The target is the DNA/RNA-binding protein Alba from Pyrococcus horikoshii.

Target sequence: MTEEHVVYIGKKPVMNYVLAVITQFHEGAKEVSIKARGRAISRAVDVAEIVRNRFLKDDVDVKEIKIGTEELPTADGRTTNTSTIEIVLARKT

Starting nanobody, numbered sequentially along the chain: QLQLVESGGGLVQAGGSMRLSCAASRNIANSLVGWHRQAPGKQRELVAKILEDVPDYADSVKGRFTISRDNTKNTVYLQMNSLKVEDTAVYYCAAFVPRRFEDYWGQGTQVTVSS

A model of the two together, with the target as the first chain:
Amino acid sequence: MTEEHVVYIGKKPVMNYVLAVITQFHEGAKEVSIKARGRAISRAVDVAEIVRNRFLKDDVDVKEIKIGTEELPTADGRTTNTSTIEIVLARKT
Amino acid sequence: QLQLVESGGGLVQAGGSMRLSCAASRNIANSLVGWHRQAPGKQRELVAKILEDVPDYADSVKGRFTISRDNTKNTVYLQMNSLKVEDTAVYYCAAFVPRRFEDYWGQGTQVTVSS
């Protein structure tokens, strides 16, 4: 089974996630998935764009983008829907 | 071609401090740069790395070592405090440059920590 290389986007500064993505490629990953929900989606796009336009320019590109919805529980026992994204960066051949 | 030159190594007593420098022949502002070390009879290990201003450290050196960069000098530094005998090694600077997904390496600088 091929190992998945995933970076989940949270509330840290964008550059922390950029470092995590580049570290995965440095360690040999051929693809890295960037995943985010809700307001973190804009940050996930920022991370992908910074990686492919500044740090790994001409060496990685976006292979796939998936969007979706997840149903998440709230503290009061109800649920809420949140948007999701997965951006797959892959080494160019 | 990118060339990396380490300097600042030498002999130091345990508990002491030392600062290593890695000077690059070309702009490395957008490169992941790391310090690695190799003790006698051991494999080379990552000590610290930095991207822009975001550092990351091996557990064995957290709180004692600080990696930093000065982009006006194309230089990356490793400040080593509270040195221990087990920090004795040849220290190498490496820059990850994207084209081949491989590192460019310096020649190394010896750090020897005496008790």
């Amino acid at each position: 089974m091929t190992e998945e290389h995933v970076v989940y986007i949270g509330k840290k500064p964008v550059m922390n996630y950029v470092l995590a993505v580049i570290t995965q490629f440095h360690e040999g990953a051929k693809e890295v998935s960037i995943k985010a929900r809700g307001r973190a989606i804009s940050r996930a796009v920022d991370v992908a764009e910074i990686v492919r336009n500044r740090f790994l320019k001409d060496d990685v590109d976006v292979k796939e983008i998936k969007i979706g919805t997840e149903e998440l529980p709230t503290a009061d026992g109800r649920t809420t829907n949140t948007s999701t994204i997965e951006i797959v960066l892959a080494r160019k051949t | 071609q990118l060339q990396l030159v380490e300097s600042g190594g030498g002999l130091v007593q345990a508990g002491g401090s030392m600062r290593l420098s890695c000077a690059a022949s070309r702009n490395i502002a957008n490169s992941l740069v790391g310090w690695h070390r190799q003790a006698p009879g051991k494999q080379r290990e990552l000590v610290a790395k930095i991207l822009e201003d975001v550092p990351d450290y091996a557990d064995s050196v957290k709180g004692r070592f600080t990696i930093s960069r000065d982009n006006t000098k194309n230089t990356v530094y490793l400040q080593m405090n509270s040195l221990k005998v087990e920090d004795t090694a040849v220290y190498y600077c490496a820059a990850f440059v994207p084209r081949r997904f491989e590192d460019y390496w310096g020649q190394g600088t010896q750090v020897t920590v005496s008790s």

All structures and binding effects here are computed predictions, not measurements.

What happens when the nanobody takes N30→Y in its CDR1 loop and R99→A in CDR3?

Result: The mutant ranks far lower, so the starting design remains the current lead. Binder N30 rests against target F55, while R99 only grazes target D59. The mutant has no reliable predicted placement, so contacts cannot tell us which substitution is responsible.

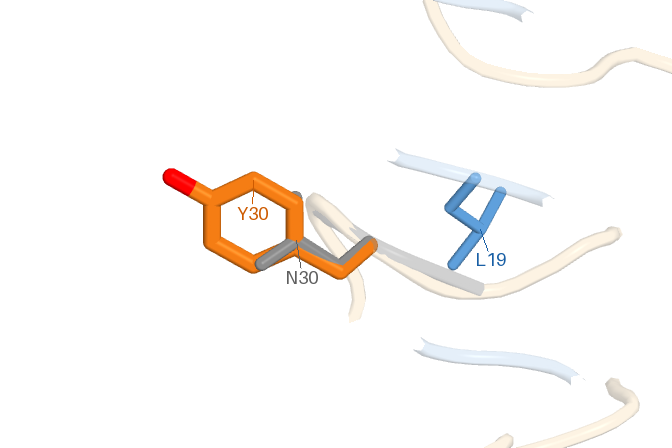
N30→Y near target L19, with the old binder overlaid on the new pose (old side chain gray, new orange, target blue). Here and below, any dashes link polar atoms that lie close in one sampled model; the text goes by what most predictions agree on, which may be fewer bonds.

How about N30→D and F101→W, with E52→G and V54→A in CDR2?

Result: The ranking is about level, and the lead stays. Binder D30 gains a salt bridge to target R54 as G52 gives one up, so the two may offset each other. The smaller A54 lets go of target L19, and W101 keeps most of the old ring's contacts.

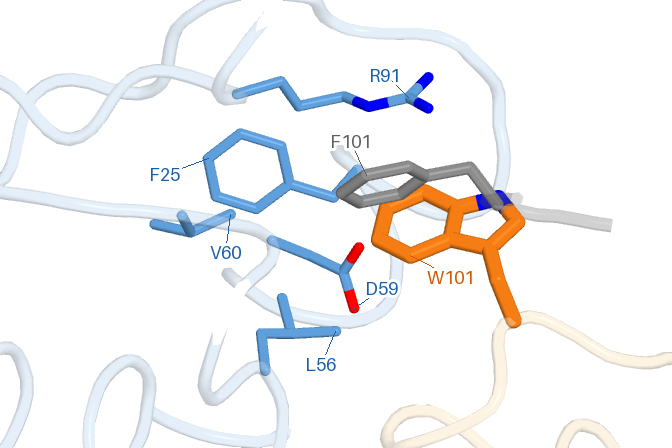
F101→W among target F25, L56, D59, V60 and R91.

What if CDR2 gets shorter side chains, E52→D and V54→A?

Result: The modelled interaction gets stronger, making this the current lead. Binder D52 keeps the salt bridge to target R54. A54 loses target L19, which binder D56 picks up. The shorter acid may hold its bridge with less flexibility, but neither substitution is tested alone.

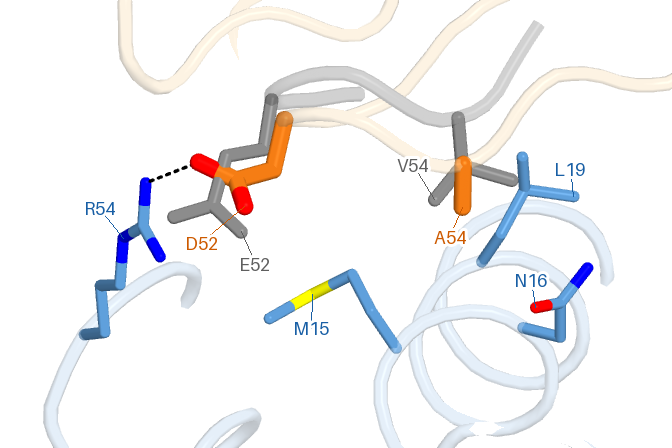
V54→A and E52→D beside target M15, N16, L19 and R54.

What do N30→D, P55→T, P98→S and F101→W do to that lead?

Result: The mutant ranks higher, and all four carry forward. Binder D30 turns a hydrogen bond with target R54 into a salt bridge. S98 leaves target F55 and hydrogen-bonds to D59, something proline's side chain cannot do. The larger W101 adds target V60 to a patch around F25 and L56, while binder T55 stays peripheral. The gain may be shared among them.

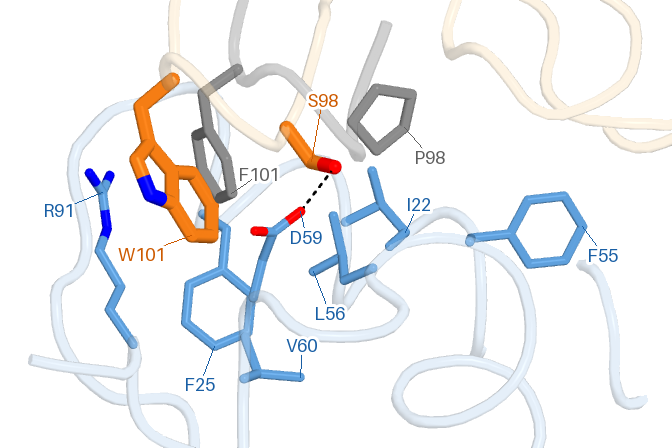
F101→W and P98→S with target I22, F25, F55, L56, D59, V60 and R91.

How does the combination A29→Y, K49→S, A54→R and F96→V fare?

Result: It ranks far below the current lead. In the lead, binder K49 hydrogen-bonds to target T23, A54 sits against target M15 and L19, and F96 meets target H26. Shortening K49 and F96, or putting arginine against a nonpolar patch, could each hurt, but the new pose is too uncertain to say.

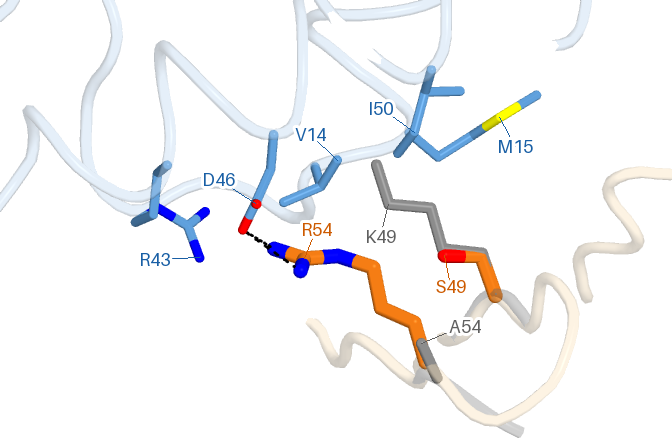
A54→R and K49→S near target V14, M15, R43, D46 and I50, with the old binder overlaid on the new pose.

What does L51→Y do by itself?

Result: The modelled interaction gets much weaker. Binder L51, in CDR2, nestles among target M15, V18, L19, I22 and F55, and with tyrosine no convincing complex emerges. A bulky ring with a polar tip probably fits this hydrophobic pocket poorly.

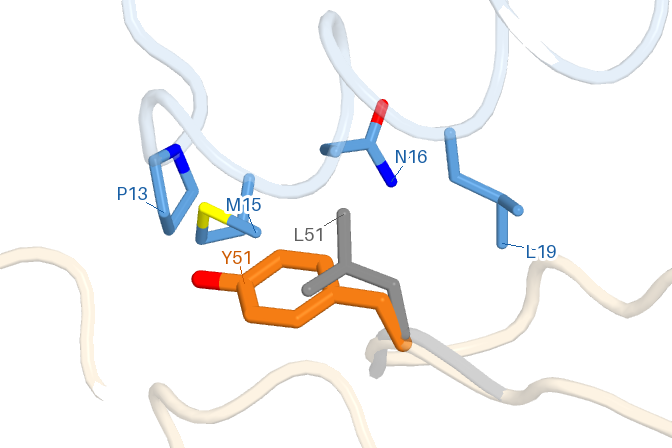
L51→Y near target P13, M15, N16 and L19, with the old binder overlaid on the new pose.

And L51→Y together with D52→Y, D56→W and F96→S?

Result: This also ranks far lower. The substitutions remove the pocket leucine, an acid paired with target R54 and the ring against target H26, leaving the binder's placement uncertain. L51→Y alone could account for the drop.

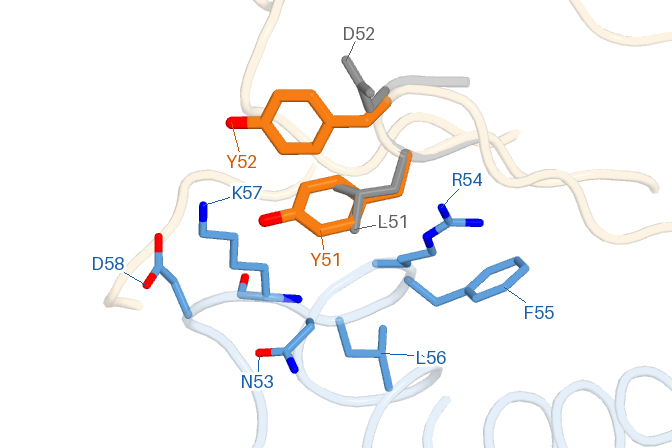
L51→Y and D52→Y near target N53 through D58, with the old binder overlaid on the new pose.

What comes of D56→A, F96→W, R99→S and R100→L?

Result: The modelled interaction is essentially unchanged, and the lead is kept. Binder W96 reaches beyond target H26 to I22, F25 and L56, but S99 loses a backbone hydrogen bond to target D59. These effects may cancel. Binder positions 56 and 100 make little contact either way.

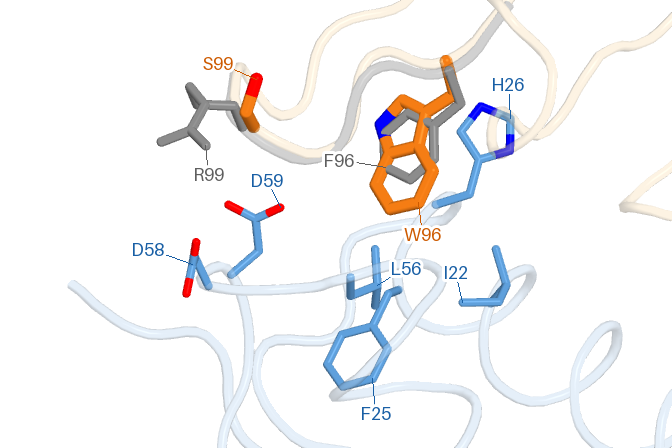
F96→W and R99→S with target I22, F25, H26, L56, D58 and D59.

How does CDR3 respond to F96→T and S98→K?

Result: The mutant ranks much lower. Binder T96 hydrogen-bonds to target H26 but offers no aromatic surface. K98 trades target L56 and D59 for F55 and the backbone of R54. Binder L51 also loses target M15 and V18, suggesting that the disturbance spreads to the pocket.

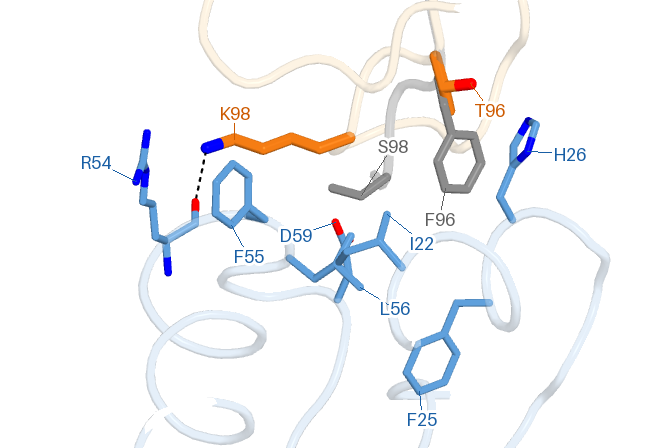
S98→K and F96→T with target I22, F25, H26, R54, F55, L56 and D59.

What about L51→I, which swaps leucine for its isomer?

Result: The modelled interaction becomes far weaker. Binder I51 keeps target L19, I22 and F55 but misses M15 and V18. Isoleucine is similarly hydrophobic but branches closer to the backbone, so shape appears to matter here.

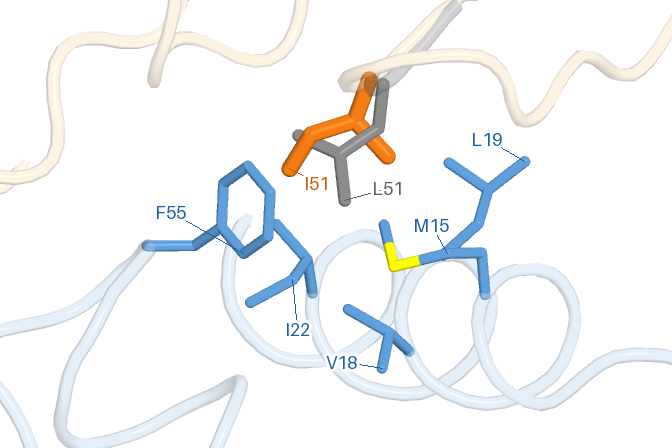
L51→I among target M15, V18, L19, I22 and F55.

How does a mutant with T55→K, D56→I, F96→S and S98→R compare?

Result: It ranks far lower than the current lead. Binder T55 and D56 only brush target L19, whereas F96 lies against target H26 and S98 hydrogen-bonds to target D59. That makes the CDR3 substitutions the likelier causes, but there is no dependable pose in which to check.

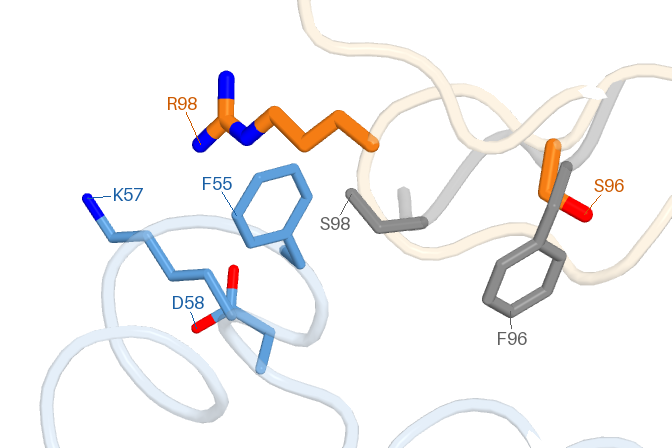
S98→R and F96→S near target F55, K57 and D58, with the old binder overlaid on the new pose.

What if D52→E and W101→F restore two starting residues?

Result: The design ranks lower. Binder E52 still bridges to target R54 but loses F55, and the smaller F101 no longer touches target F25. Binder S98 also parts from target D59. Either substitution could be behind the decline.

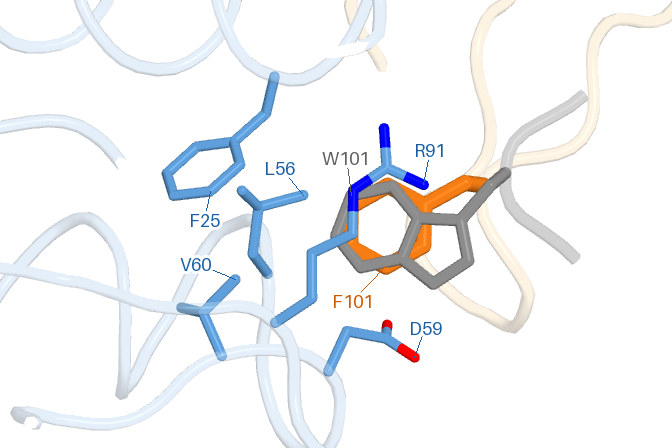
W101→F beside target F25, L56, D59, V60 and R91.

Where do S31→Y, D52→G, F96→W and R100→P take the design?

Result: The modelled interaction gets weaker. Binder W96 again spreads across target I22, F25, H26 and L56, but G52 forfeits the salt bridge to target R54 and the packing around it. That loss is a plausible cause, although proline could also reshape CDR3. Neither Y31 nor P100 consistently touches the target.

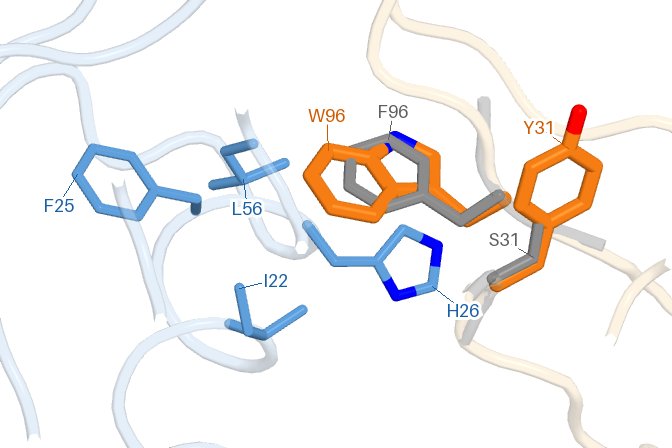
F96→W and S31→Y, shown with target I22, F25, H26 and L56.

What is the effect of the reversions D30→N, A54→V, S98→P and W101→F?

Result: This mutant ranks lower than the current lead. Binder N30 offers target R54 a hydrogen bond in place of a salt bridge, P98 loses the hydrogen bond to target D59, and F101 loses target L56. Binder V54 adds target N16, apparently too little to compensate.

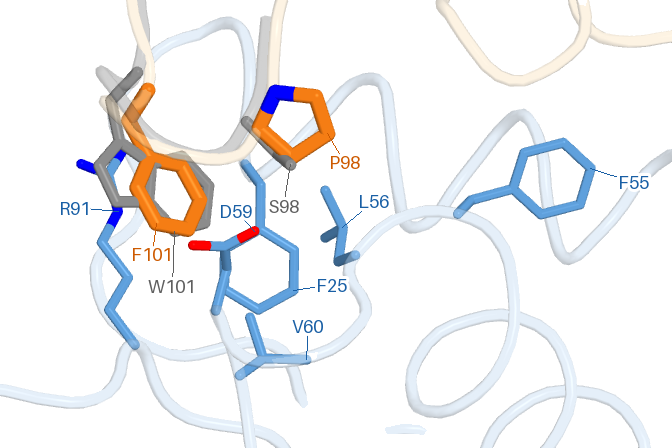
W101→F and S98→P with target F25, F55, L56, D59, V60 and R91.

What happens when L51→V is paired with F96→S?

Result: The ranking falls sharply, and the lead stays. Valine is shorter than the leucine that fills the pocket around target V18 and I22, and serine has no ring to lay against target H26. Both could cost packing, though the mutant cannot be placed reliably enough to confirm it.

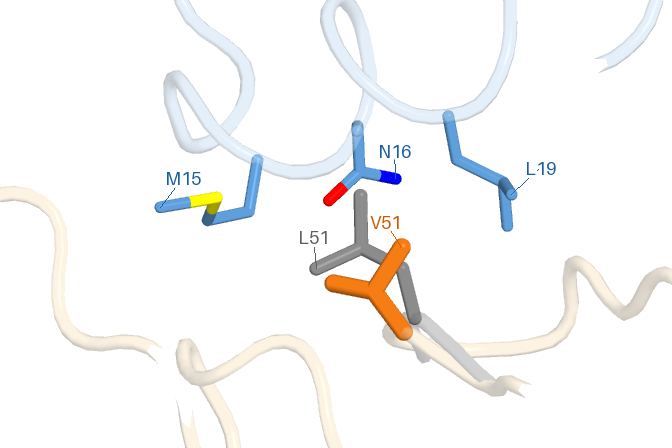
L51→V near target M15, N16 and L19, with the old binder overlaid on the new pose.

What does S31→L do in CDR1?

Result: The modelled interaction gets slightly stronger, and this mutant becomes the current lead. Neither serine nor leucine makes lasting contact with the target, so direct contacts do not explain the gain. Elsewhere, binder F96 picks up target F25 and binder R99 forms a salt bridge to target D59, which may reflect a small indirect adjustment.

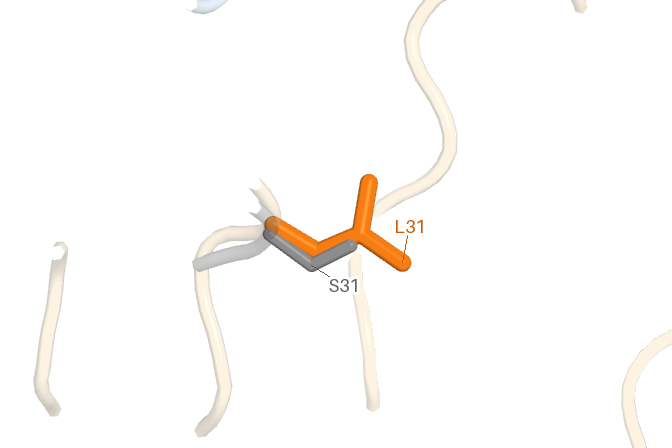
S31→L, with no target residue close enough to be drawn.

And what does F96→E do in CDR3?

Result: The mutant ranks far lower and is not carried forward. Binder F96 rests against target F25 and H26, and with glutamate the binder has no trustworthy placement. Losing the ring and putting a charge beside a largely nonpolar surface probably both count against it.

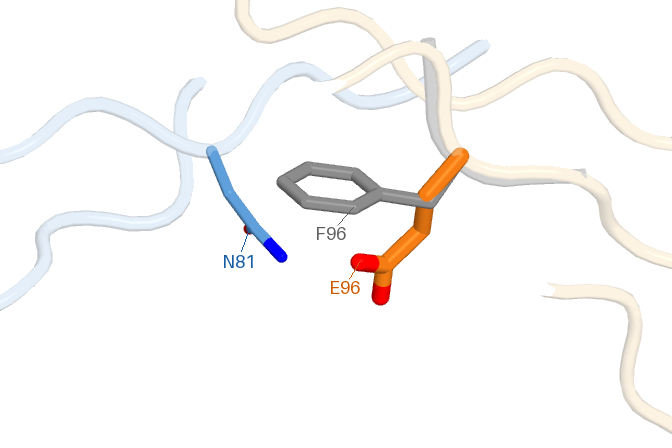
F96→E near target N81, with the old binder overlaid on the new pose.

The best design overall is the S31→L mutant, which also carries N30→D, E52→D, V54→A, P55→T, P98→S and F101→W. It ranks far higher than the starting nanobody, and its interface is predicted with confidence.

Final sequence: QLQLVESGGGLVQAGGSMRLSCAASRNIADLLVGWHRQAPGKQRELVAKILDDATDYADSVKGRFTISRDNTKNTVYLQMNSLKVEDTAVYYCAAFVSRRWEDYWGQGTQVTVSS

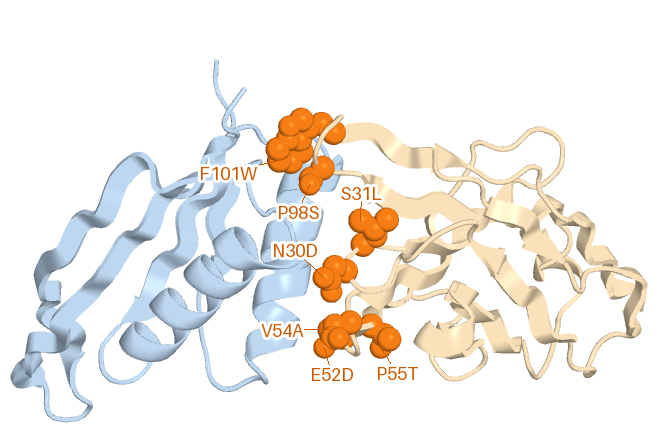
The final complex, with the target pale blue, the binder pale orange and the side chains that differ from the start as orange spheres.

Against Alba, the predictions most clearly favor leucine at binder position 51, in the helical pocket formed by target M15, V18, L19, I22 and F55. They also favor two aromatic side chains in CDR3: phenylalanine at 96 against target F25 and H26, where tryptophan seems tolerated, and tryptophan at 101 across target F25, L56, D59, V60 and R91.

Around this core, the best-ranked design pairs aspartates at 30 and 52 with target R54, keeps a small alanine at 54, and engages target D59 through S98 and R99. These choices, like W101, are tested only in combinations, so their separate value is uncertain. It also retains binder L32 against target I22 and H26, and hydrogen bonds from binder K49 to target T23 and from binder D103 to target H26.

The predictions argue against replacing L51, even with isoleucine, and against giving up the ring at 96, since every mutant without it ranks far lower. Long, positively charged side chains at binder positions 54 and 98 also look risky, although they appear only alongside the loss of that ring.